# Recognizing a mixed aromatic and charged surface on a lumazine-binding protein

The site on this lumazine-binding protein from Flavobacteriaceae posed a problem of mixed chemistry. Aromatic and aliphatic side chains, which favor burial, lay beside lysines, arginines and polar groups, which are costly to strip of water unless given new partners. A 66-residue minibinder met this surface with two helices and the loop between them. All structures and changes in binding described here were computed, not measured.

Target sequence: MMRYILVLFLLVSFRLNAQTDDEIAAKQAVVQFFEGFHKKDSTLMQEVVHKDIILQTTYINKKGEATLRNQDAKGFIKAVVSRAETPIWTEKILSYNVQVDGNMANVWTPYEFWLDGKFLHCGVNSFQLFKDNGKWKIIYLIDTRRKDDCQE

Starting binder: QSALEAELKALEKEELSLDQRQVAIFVHGDDSENDDDEEYDMLEAQLAVVEAEEAEVEAQIEALSQ

Folding the sequences together gives this model.
């Protein structure tokens, strides 16, 4: 009895540690994406972005219409890293909420966007990631943006 | 041949400028009434034209290298 309970406890503990390692690694891929975004570093961004990434944004426009935009991924990183020094783009990530299931992860990030040190909008980023040969890569990013009902 | 290469470089510079404007709208555009939506669509159309021009110049360069 005692021996079997101890073995079961050890197996459960090992599985929980492996899950935590994947949560940390999936989060770190998103952290690196934003590091590259802010530093205008294409290598940092490309390391964590899958070649087949889908990029979207959605918002309610001033007419009350739901709007969805697709961004072509091929030029996205090049455009981001080659942007002018001003205005300064700042994405402030308020929290990272991570879910992992096998080789799939979701990272949910409430955020604020600041332009030249002035608040512009808030929203949430939803990142979907795939574990590609032991490395977490972003395969889908969609965000929302709004000026109301922002987090404090 | 060098004139075609110069034309391609000019087109690539124009494409980057258009991409930068479109990506800025995508990343942090203002929610003003449809102005950002119209500009995004206009930039998409302009990008399609520039990309078609690049493909034509690239084909001419390839043809000369054979």
């Amino acid at each position: 009895m005692m021996r079997y309970i101890l073995v079961l406890f050890l197996l459960v503990s090992f599985r929980l540690n492996a899950q935590t390692d994947d949560e940390i690694a999936a989060k770190q891929a998103v952290v690196q994406f934003f590091e590259g975004f802010h530093k205008k570093d294409s290598t940092l961004m490309q390391e964590v972005v899958h070649k087949d990434i889908i990029l979207q944004t959605t918002y309610i426009n001033k007419k009350g219409e739901a709007t969805l935009r697709n961004q072509d991924a091929k030029g996205f990183i090049k455009a981001v890293v080659s942007r002018a020094e001003t205005p300064i783009w700042t994405e402030k990530i308020l929290s990272y909420n991570v879910q992992v299931d096998g080789n799939m992860a979701n990272v949910w990030t409430p955020y604020e966007f600041w332009l030249d040190g002035k608040f512009l909008h808030c929203g949430v980023n939803s990142f979907q990631l795939f574990k590609d040969n032991g490395k977490w890569k972003i395969i889908y990013l969609i965000d929302t943006r709004r000026k109301d009902d922002c987090q404090e | 041949q060098s004139a075609l290469e110069a034309e391609l470089k000019a087109l690539e510079k124009e494409e980057l400028s258009l991409d930068q404007r479109q990506v800025a709208i995508f990343v942090h555009g203002d929610d003003s009434e449809n102005d950002d939506d119209e500009e995004y669509d206009m930039l998409e159309a302009q990008l399609a034209v520039v990309e078609a021009e690049e493909a034509e110049v690239e084909a001419q360069i390839e043809a000369l290298s054979q």

Each design introduced replacements into the current lead, initially the starting binder, and was compared with it.

## Phe26→Ala and Asp31→Thr

Phe26→Ala with Asp31→Thr was predicted to make the binder less potent than the current lead. In the first helix, Phe26 had rested against the target's Leu55, Gln56, Thr57, Arg69, Gln71 and Phe76. Alanine kept only a backbone hydrogen bond to target Arg145. Thr31 in the loop reached target Tyr59 and Arg145, apparently without compensating for the ring.

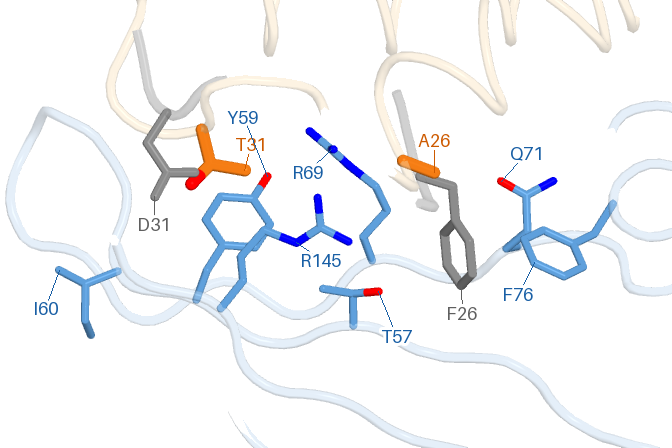
Phe26→Ala and Asp31→Thr near target Thr57, Tyr59, Phe76 and Arg145, with old side chains gray, new ones orange and target residues blue. The close-ups each come from a single predicted structure, whose polar contacts are dashed; only those that persist from model to model count as bonds in the text.

## Ala24→Gly and Glu33→Lys

With Ala24→Gly and Glu33→Lys, the binder performed like the current lead in the model. Before and after, position 24 only grazed target Trp89 and position 33 only grazed target Lys62, which may explain why even a charge reversal was tolerated.

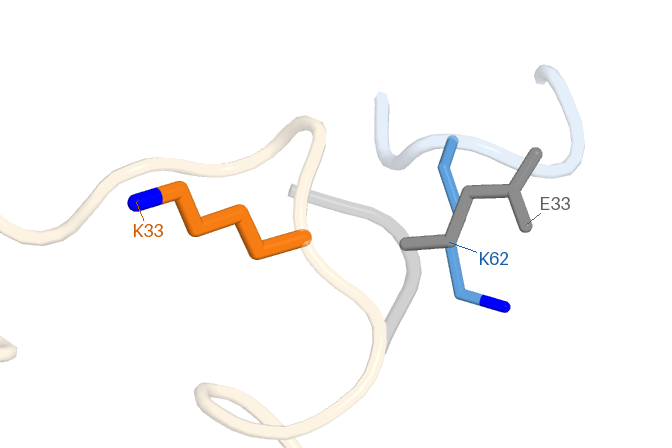
Glu33→Lys beside target Lys62.

## Asp19→Glu and Val27→Ser

For the binder carrying Asp19→Glu and Val27→Ser, predicted association was strongly disfavored. No reliable bound arrangement emerged. Val27 had nestled among the target's Phe37, Phe76, Trp89 and Phe113, a plausibly poor setting for a small hydroxyl side chain, although Glu19 may also have contributed.

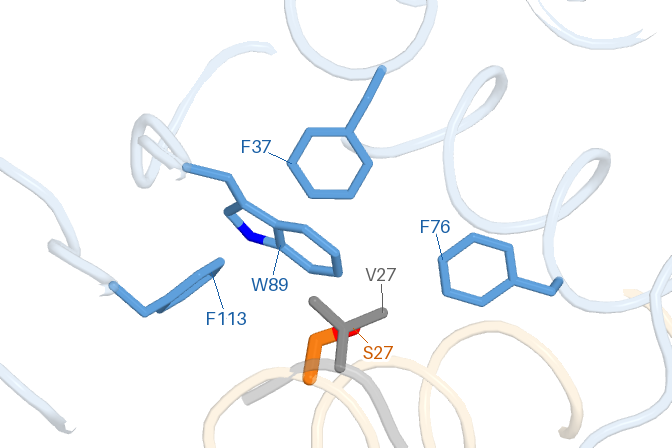
Val27→Ser with target Phe37, Phe76, Trp89 and Phe113.

## Asp19→Glu, Phe26→His and Glu33→Pro

The Asp19→Glu, Phe26→His, Glu33→Pro variant was expected to bind far worse. Again the model could not place the binder with confidence. A smaller, more polar ring at position 26 was one possible cause, but both unplaced designs also shared Glu19.

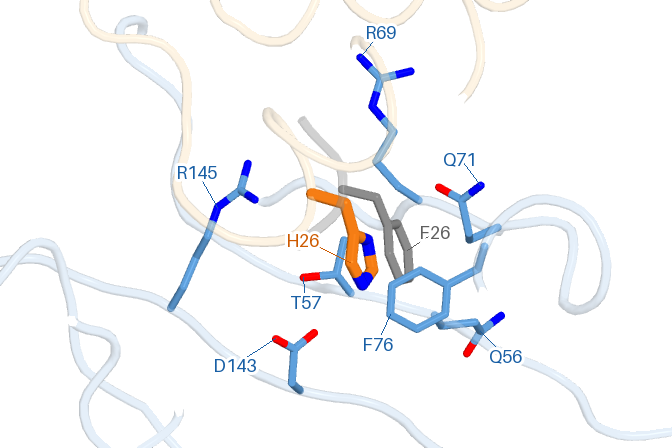
Phe26→His with target Gln56, Thr57, Arg69, Gln71 and Phe76.

## Asp19→Phe and Asn34→Pro

Asp19→Phe with Asn34→Pro was predicted to make the binder more potent. Asp19, in the first helix, had only brushed target Gly75 and Ala79, whereas phenylalanine lay against Asp72 and Gly75. Glycine leaves a helix backbone exposed, offering a plausible seat for a flat ring. Pro34 made little contact but may have stiffened the loop. This design became the current lead.

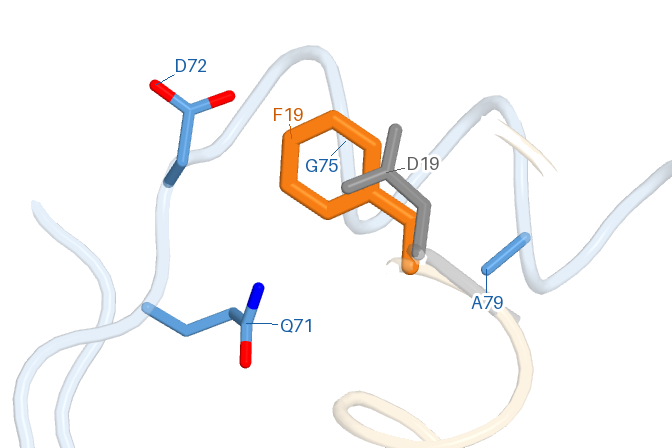
Asp19→Phe with target Asp72, Gly75 and Ala79.

## Ala24→Pro, Phe26→Tyr and Val27→Leu

Assessed with Ala24→Pro, Phe26→Tyr and Val27→Leu, the binder outperformed the current lead in the model. Pro24 settled against target Trp89, a common pairing of rings. Tyr26 retained the phenylalanine's packing and hydrogen-bonded to the backbone of target Gln56, though it gave up its bond to Arg145. Leu27 reached target Phe37 in place of Phe113 and gained a backbone hydrogen bond to His121. The contributions could not be separated, and all three were carried forward.

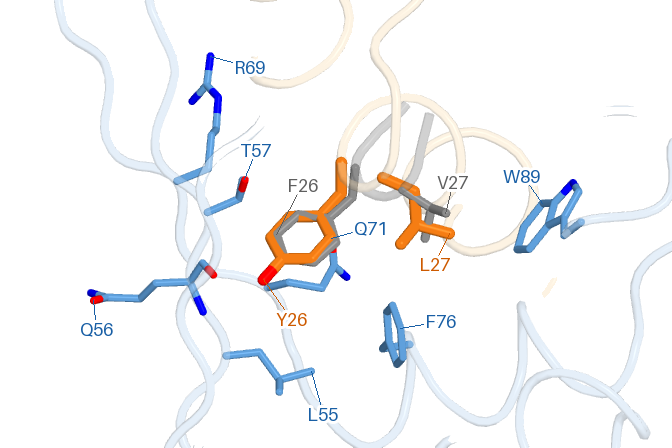
Phe26→Tyr and Val27→Leu with target Leu55, Gln56, Phe76 and Trp89.

## Pro24→Asn, Tyr26→Glu and Pro34→Glu

With Pro24→Asn, Tyr26→Glu and Pro34→Glu, computed association was strongly disfavored relative to the current lead. Glu26 hydrogen-bonded to target Gln71 but abandoned most of the ring's packing, and Asn24 scarcely met target Trp89. The loss of these surfaces probably mattered more than position 34, which stayed peripheral.

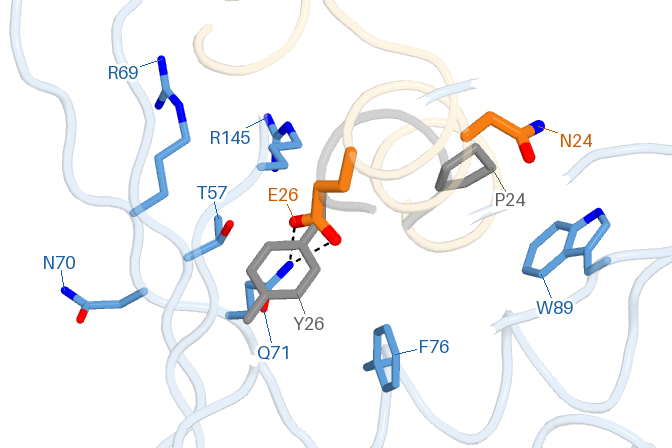
Tyr26→Glu and Pro24→Asn with target Thr57, Gln71, Phe76 and Trp89.

## Phe19→Trp and Glu33→Leu

The Phe19→Trp, Glu33→Leu variant was predicted to bind better. Trp19 stayed over target Gly75 but exchanged Asp72 for Lys74 and Lys78, whose methylene chains can lie along a broad indole. Leu33 simply preserved a backbone hydrogen bond to target Lys62, making tryptophan the likelier contributor. This design became the current lead.

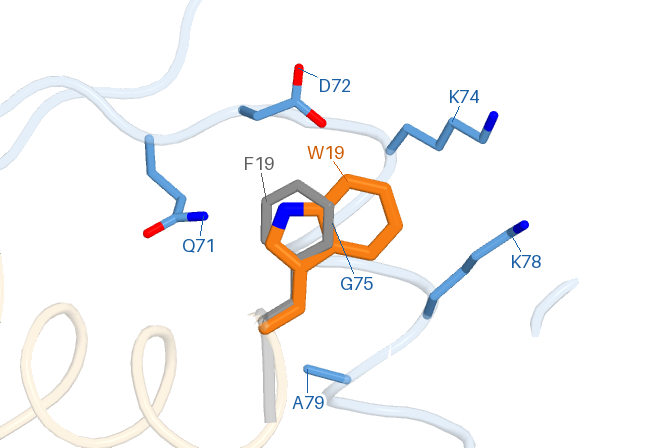
Phe19→Trp with target Asp72, Lys74, Gly75 and Lys78.

## Asp30→Ser and Asp36→Asn

Asp30→Ser with Asp36→Asn was expected to lower potency. Binder positions 30 and 33 both lost their backbone hydrogen bonds to target Lys62, and position 36 lost its glancing contact there. Removing two negative charges near a lysine may have loosened the loop.

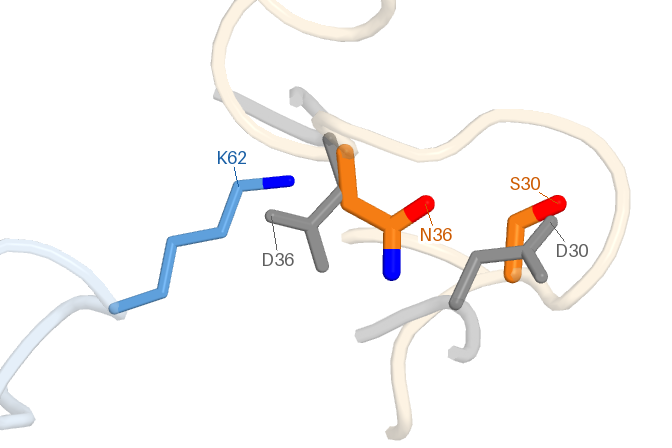
Asp30→Ser and Asp36→Asn near target Lys62.

## Leu16→Gln and Gly29→Tyr

Carrying Leu16→Gln and Gly29→Tyr, the binder fell far short of the current lead in the model. Gln16 lost the leucine's packing on target Lys78. Tyr29 reached target Tyr59, but the bonds from binder Asp30 to target Lys62 and binder Asp37 to target Asn61 disappeared. The loop may have depended on glycine's conformational freedom.

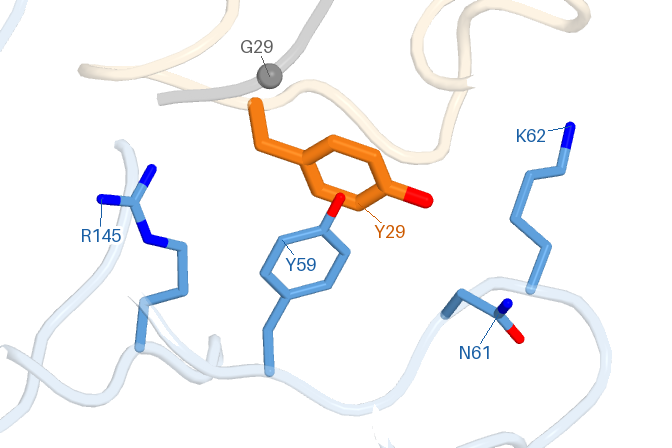
Gly29→Tyr with target Tyr59, Asn61, Lys62 and Arg145.

## Leu27→Phe, Asp35→Asn and Tyr40→Glu

For the binder carrying Leu27→Phe, Asp35→Asn and Tyr40→Glu, predicted association was strongly disfavored. Phe27 reached target Val80, but its backbone bond to His121 was lost and binder Val23 left target Phe76, possibly through crowding. Asn35 forfeited a salt bridge to target Lys63. In the second helix, Glu40 traded hydrogen bonds to target Asn70 and Gln71 for a salt bridge to Arg69.

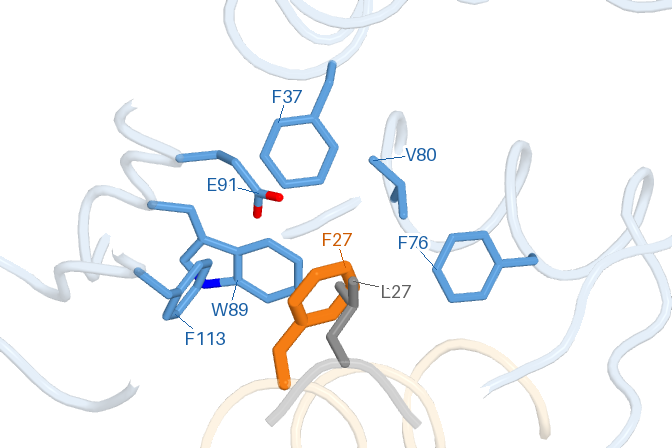
Leu27→Phe with target Phe37, Phe76, Val80 and Trp89.

## Tyr26→Glu and Asp41→Glu

The Tyr26→Glu, Asp41→Glu variant was computed to bind far worse. Glu26 formed salt bridges to target Arg69 and Arg145, but lay near the like-charged Asp143 and lost most of the ring's packing. Glu41 lost the aspartate's bridge to Arg69. The new ion pairs appeared a poor substitute for aromatic burial.

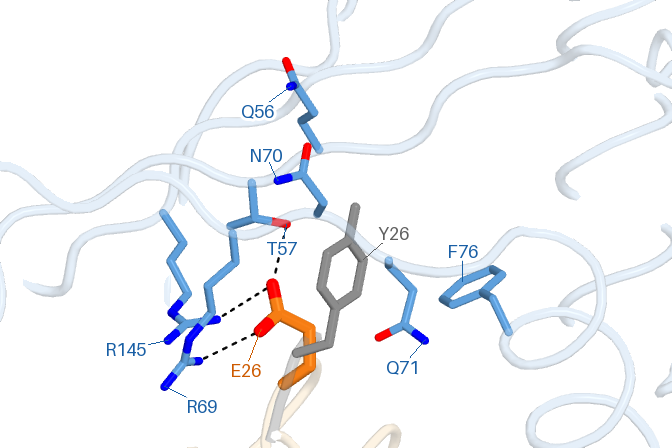
Tyr26→Glu with target Thr57, Arg69, Phe76 and Arg145.

## Asp35→Phe and Asp41→Glu

Asp35→Phe with Asp41→Glu was predicted to make the binder less potent. Glu41 kept the bridge to target Arg69 this time. Phe35 gave up its salt bridge to target Lys63 to lie against Tyr59 and Arg69, while binder Tyr26 lost contact with that arginine. The added ring may have disturbed a better arrangement.

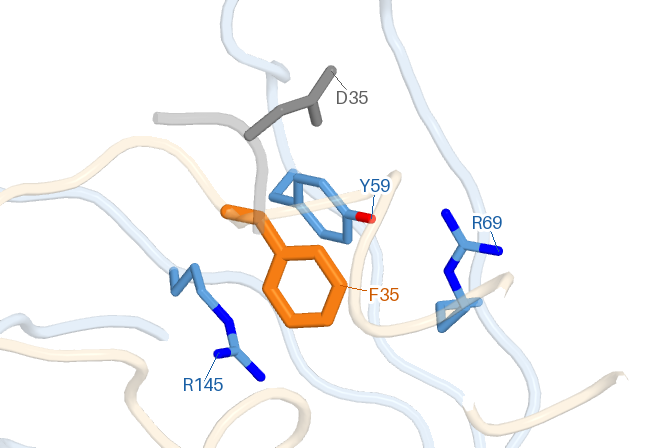
Asp35→Phe with target Tyr59, Arg69 and Arg145, the old binder overlaid on the new pose.

## Pro24→Ala and Asp37→Ala

With Pro24→Ala and Asp37→Ala, the binder greatly underperformed the current lead in the model. In the second helix, Asp37 had hydrogen-bonded to target Tyr59 and Asn61 and paired with Arg69, none of which a methyl group could do. Ala24 also lost contact with target Trp89, so both replacements may have been costly.

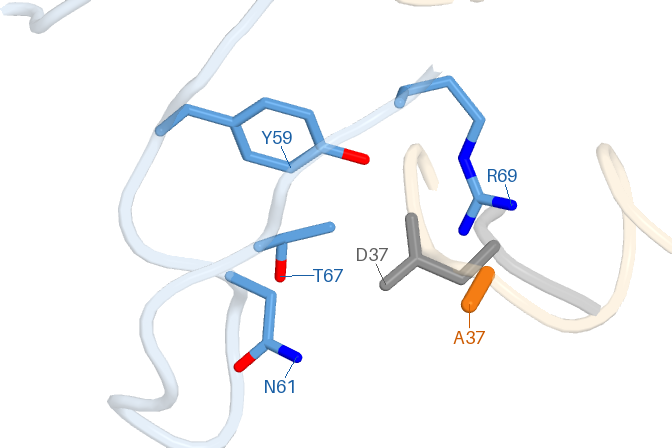
Asp37→Ala with target Tyr59, Asn61 and Arg69.

## Gly29→Trp and Asp36→Trp

For the Gly29→Trp, Asp36→Trp design, computed association was disfavored. Trp29 only skimmed target Leu120, and Trp36 found no lasting partner. The backbone bond to target Lys62 moved from binder Asp30 to Asp31, suggesting that the loop shifted without usefully burying either indole.

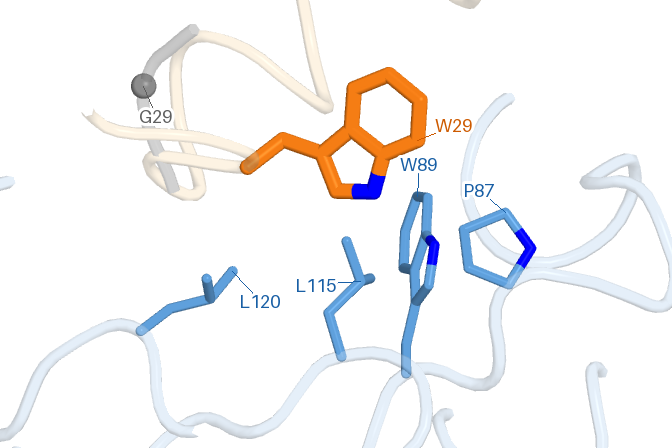
Gly29→Trp with target Trp89, Leu115 and Leu120, the old binder overlaid on the new pose.

## Gln20→Leu, Tyr26→Asp and Asp41→Asn

The Gln20→Leu, Tyr26→Asp, Asp41→Asn variant was predicted to bind far worse. Leu20 replaced a hydrogen bond to target Ser82 with packing on Ala79 and Ser82. Asp26 paired with target Arg69, while neutral Asn41 let go of it. As with glutamate, an acid at position 26 left most of the tyrosine's contacts unmade, a likely source of the decline.

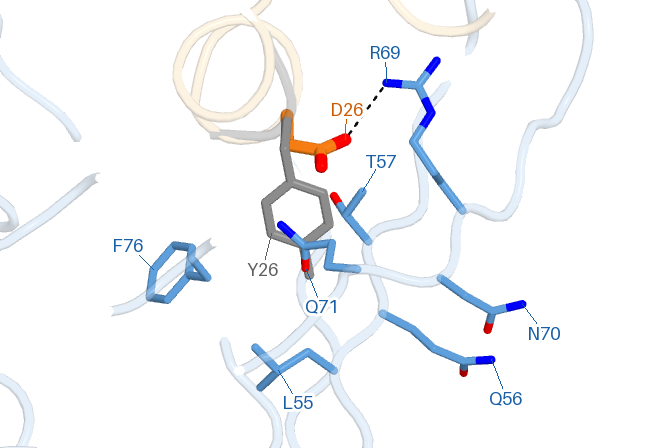
Tyr26→Asp with target Leu55, Arg69, Gln71 and Phe76.

## Pro24→Val, Asp30→Ile and Asp31→Phe

Pro24→Val, Asp30→Ile and Asp31→Phe were together expected to reduce potency sharply. Val24 still met target Trp89. Ile30 lay against target His121 and Lys147, and Phe31 against Tyr59 and Arg69. However, the loop's bonds to target Lys62 and its salt bridge to Lys147 vanished, and binder Tyr26 lost some packing. The new nonpolar contacts apparently did not repay these losses.

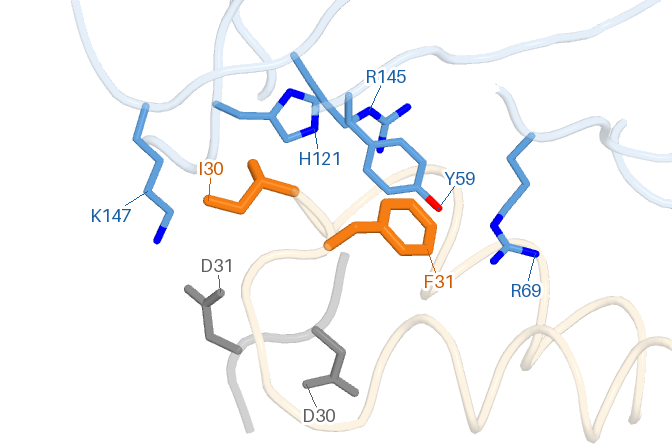
Asp31→Phe and Asp30→Ile with target Tyr59, Arg69, His121 and Lys147, the old binder overlaid on the new pose.

## Pro24→Gln, Tyr26→His and Asp36→Tyr

Assessed with Pro24→Gln, Tyr26→His and Asp36→Tyr, the binder fell far behind the current lead in the model. His26 hydrogen-bonded to target Asp143 but retained packing only on Thr57, suggesting that aromaticity alone was insufficient. Gln24 left target Trp89, and Tyr36 gained contact with target Tyr59.

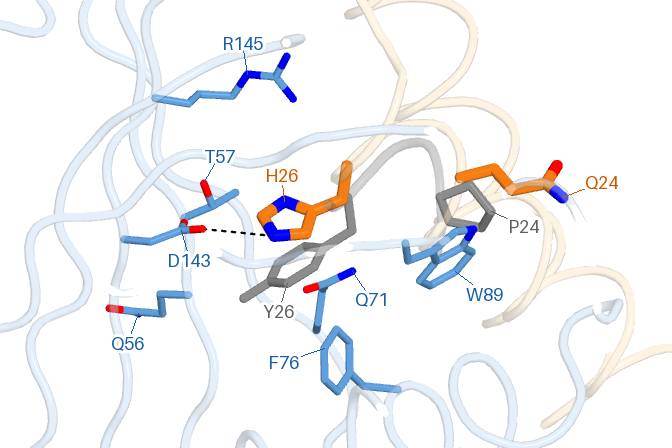
Tyr26→His and Pro24→Gln with target Thr57, Phe76, Trp89 and Asp143.

## Pro24→Asn and Tyr40→Leu

For the binder carrying Pro24→Asn and Tyr40→Leu, predicted association was disfavored. Leu40 still rested on target Arg69 but, lacking a hydroxyl, made no hydrogen bonds to Gln71 or the Asn70 backbone. Asn24 again scarcely reached target Trp89. Either loss could have accounted for the result.

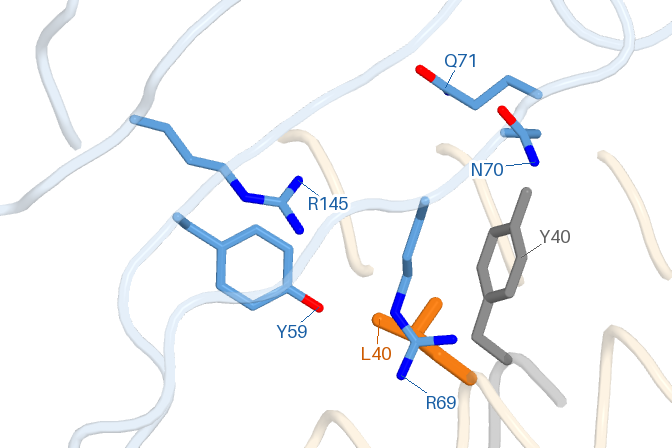
Tyr40→Leu with target Arg69, Asn70 and Gln71.

## What the target asked of a binder

The best design combined Asp19→Trp, Ala24→Pro, Phe26→Tyr, Val27→Leu, Glu33→Leu and Asn34→Pro. It was predicted to bind far better than the starting binder, through a confidently modelled interface.

Final binder: QSALEAELKALEKEELSLWQRQVPIYLHGDDSLPDDDEEYDMLEAQLAVVEAEEAEVEAQIEALSQ

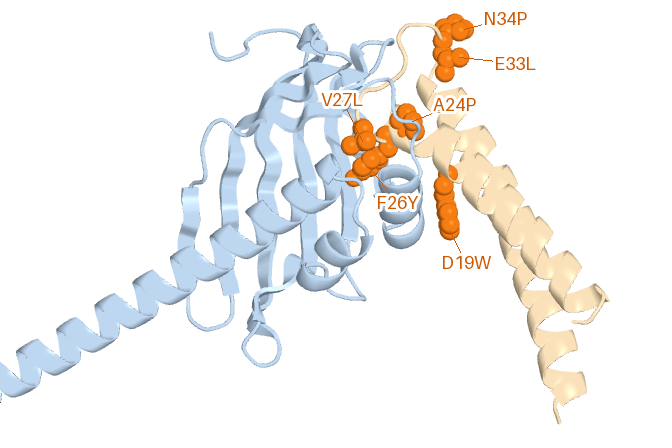
The final complex, with the target pale blue, the binder pale orange and side chains differing from the start shown as orange spheres.

Because replacements were always made in combination, preferences at single positions remained inferences. In the binder's first helix, the predictions favored tyrosine or phenylalanine at 26, spanning the target's strands and Phe76, and a medium aliphatic residue at 27, leucine in the best design, among the target's aromatic rings. They also favored a broad ring at 19 over target Gly75, proline at 24 against target Trp89, and leucine at 16 against target Lys78.

The loop and second helix fared best with largely polar chemistry: glycine at 29, aspartates at 30, 31 and 35 near the target's lysines, and Asp37, Tyr40 and Asp41 around target Arg69. Position 33 tolerated quite different side chains.

The predictions argued against alanine, histidine or acids at 26, serine or phenylalanine at 27, and bulky residues in place of the loop's glycine or aspartates. New contacts generally failed to improve modelled binding when established packing or polar bonds were lost with them.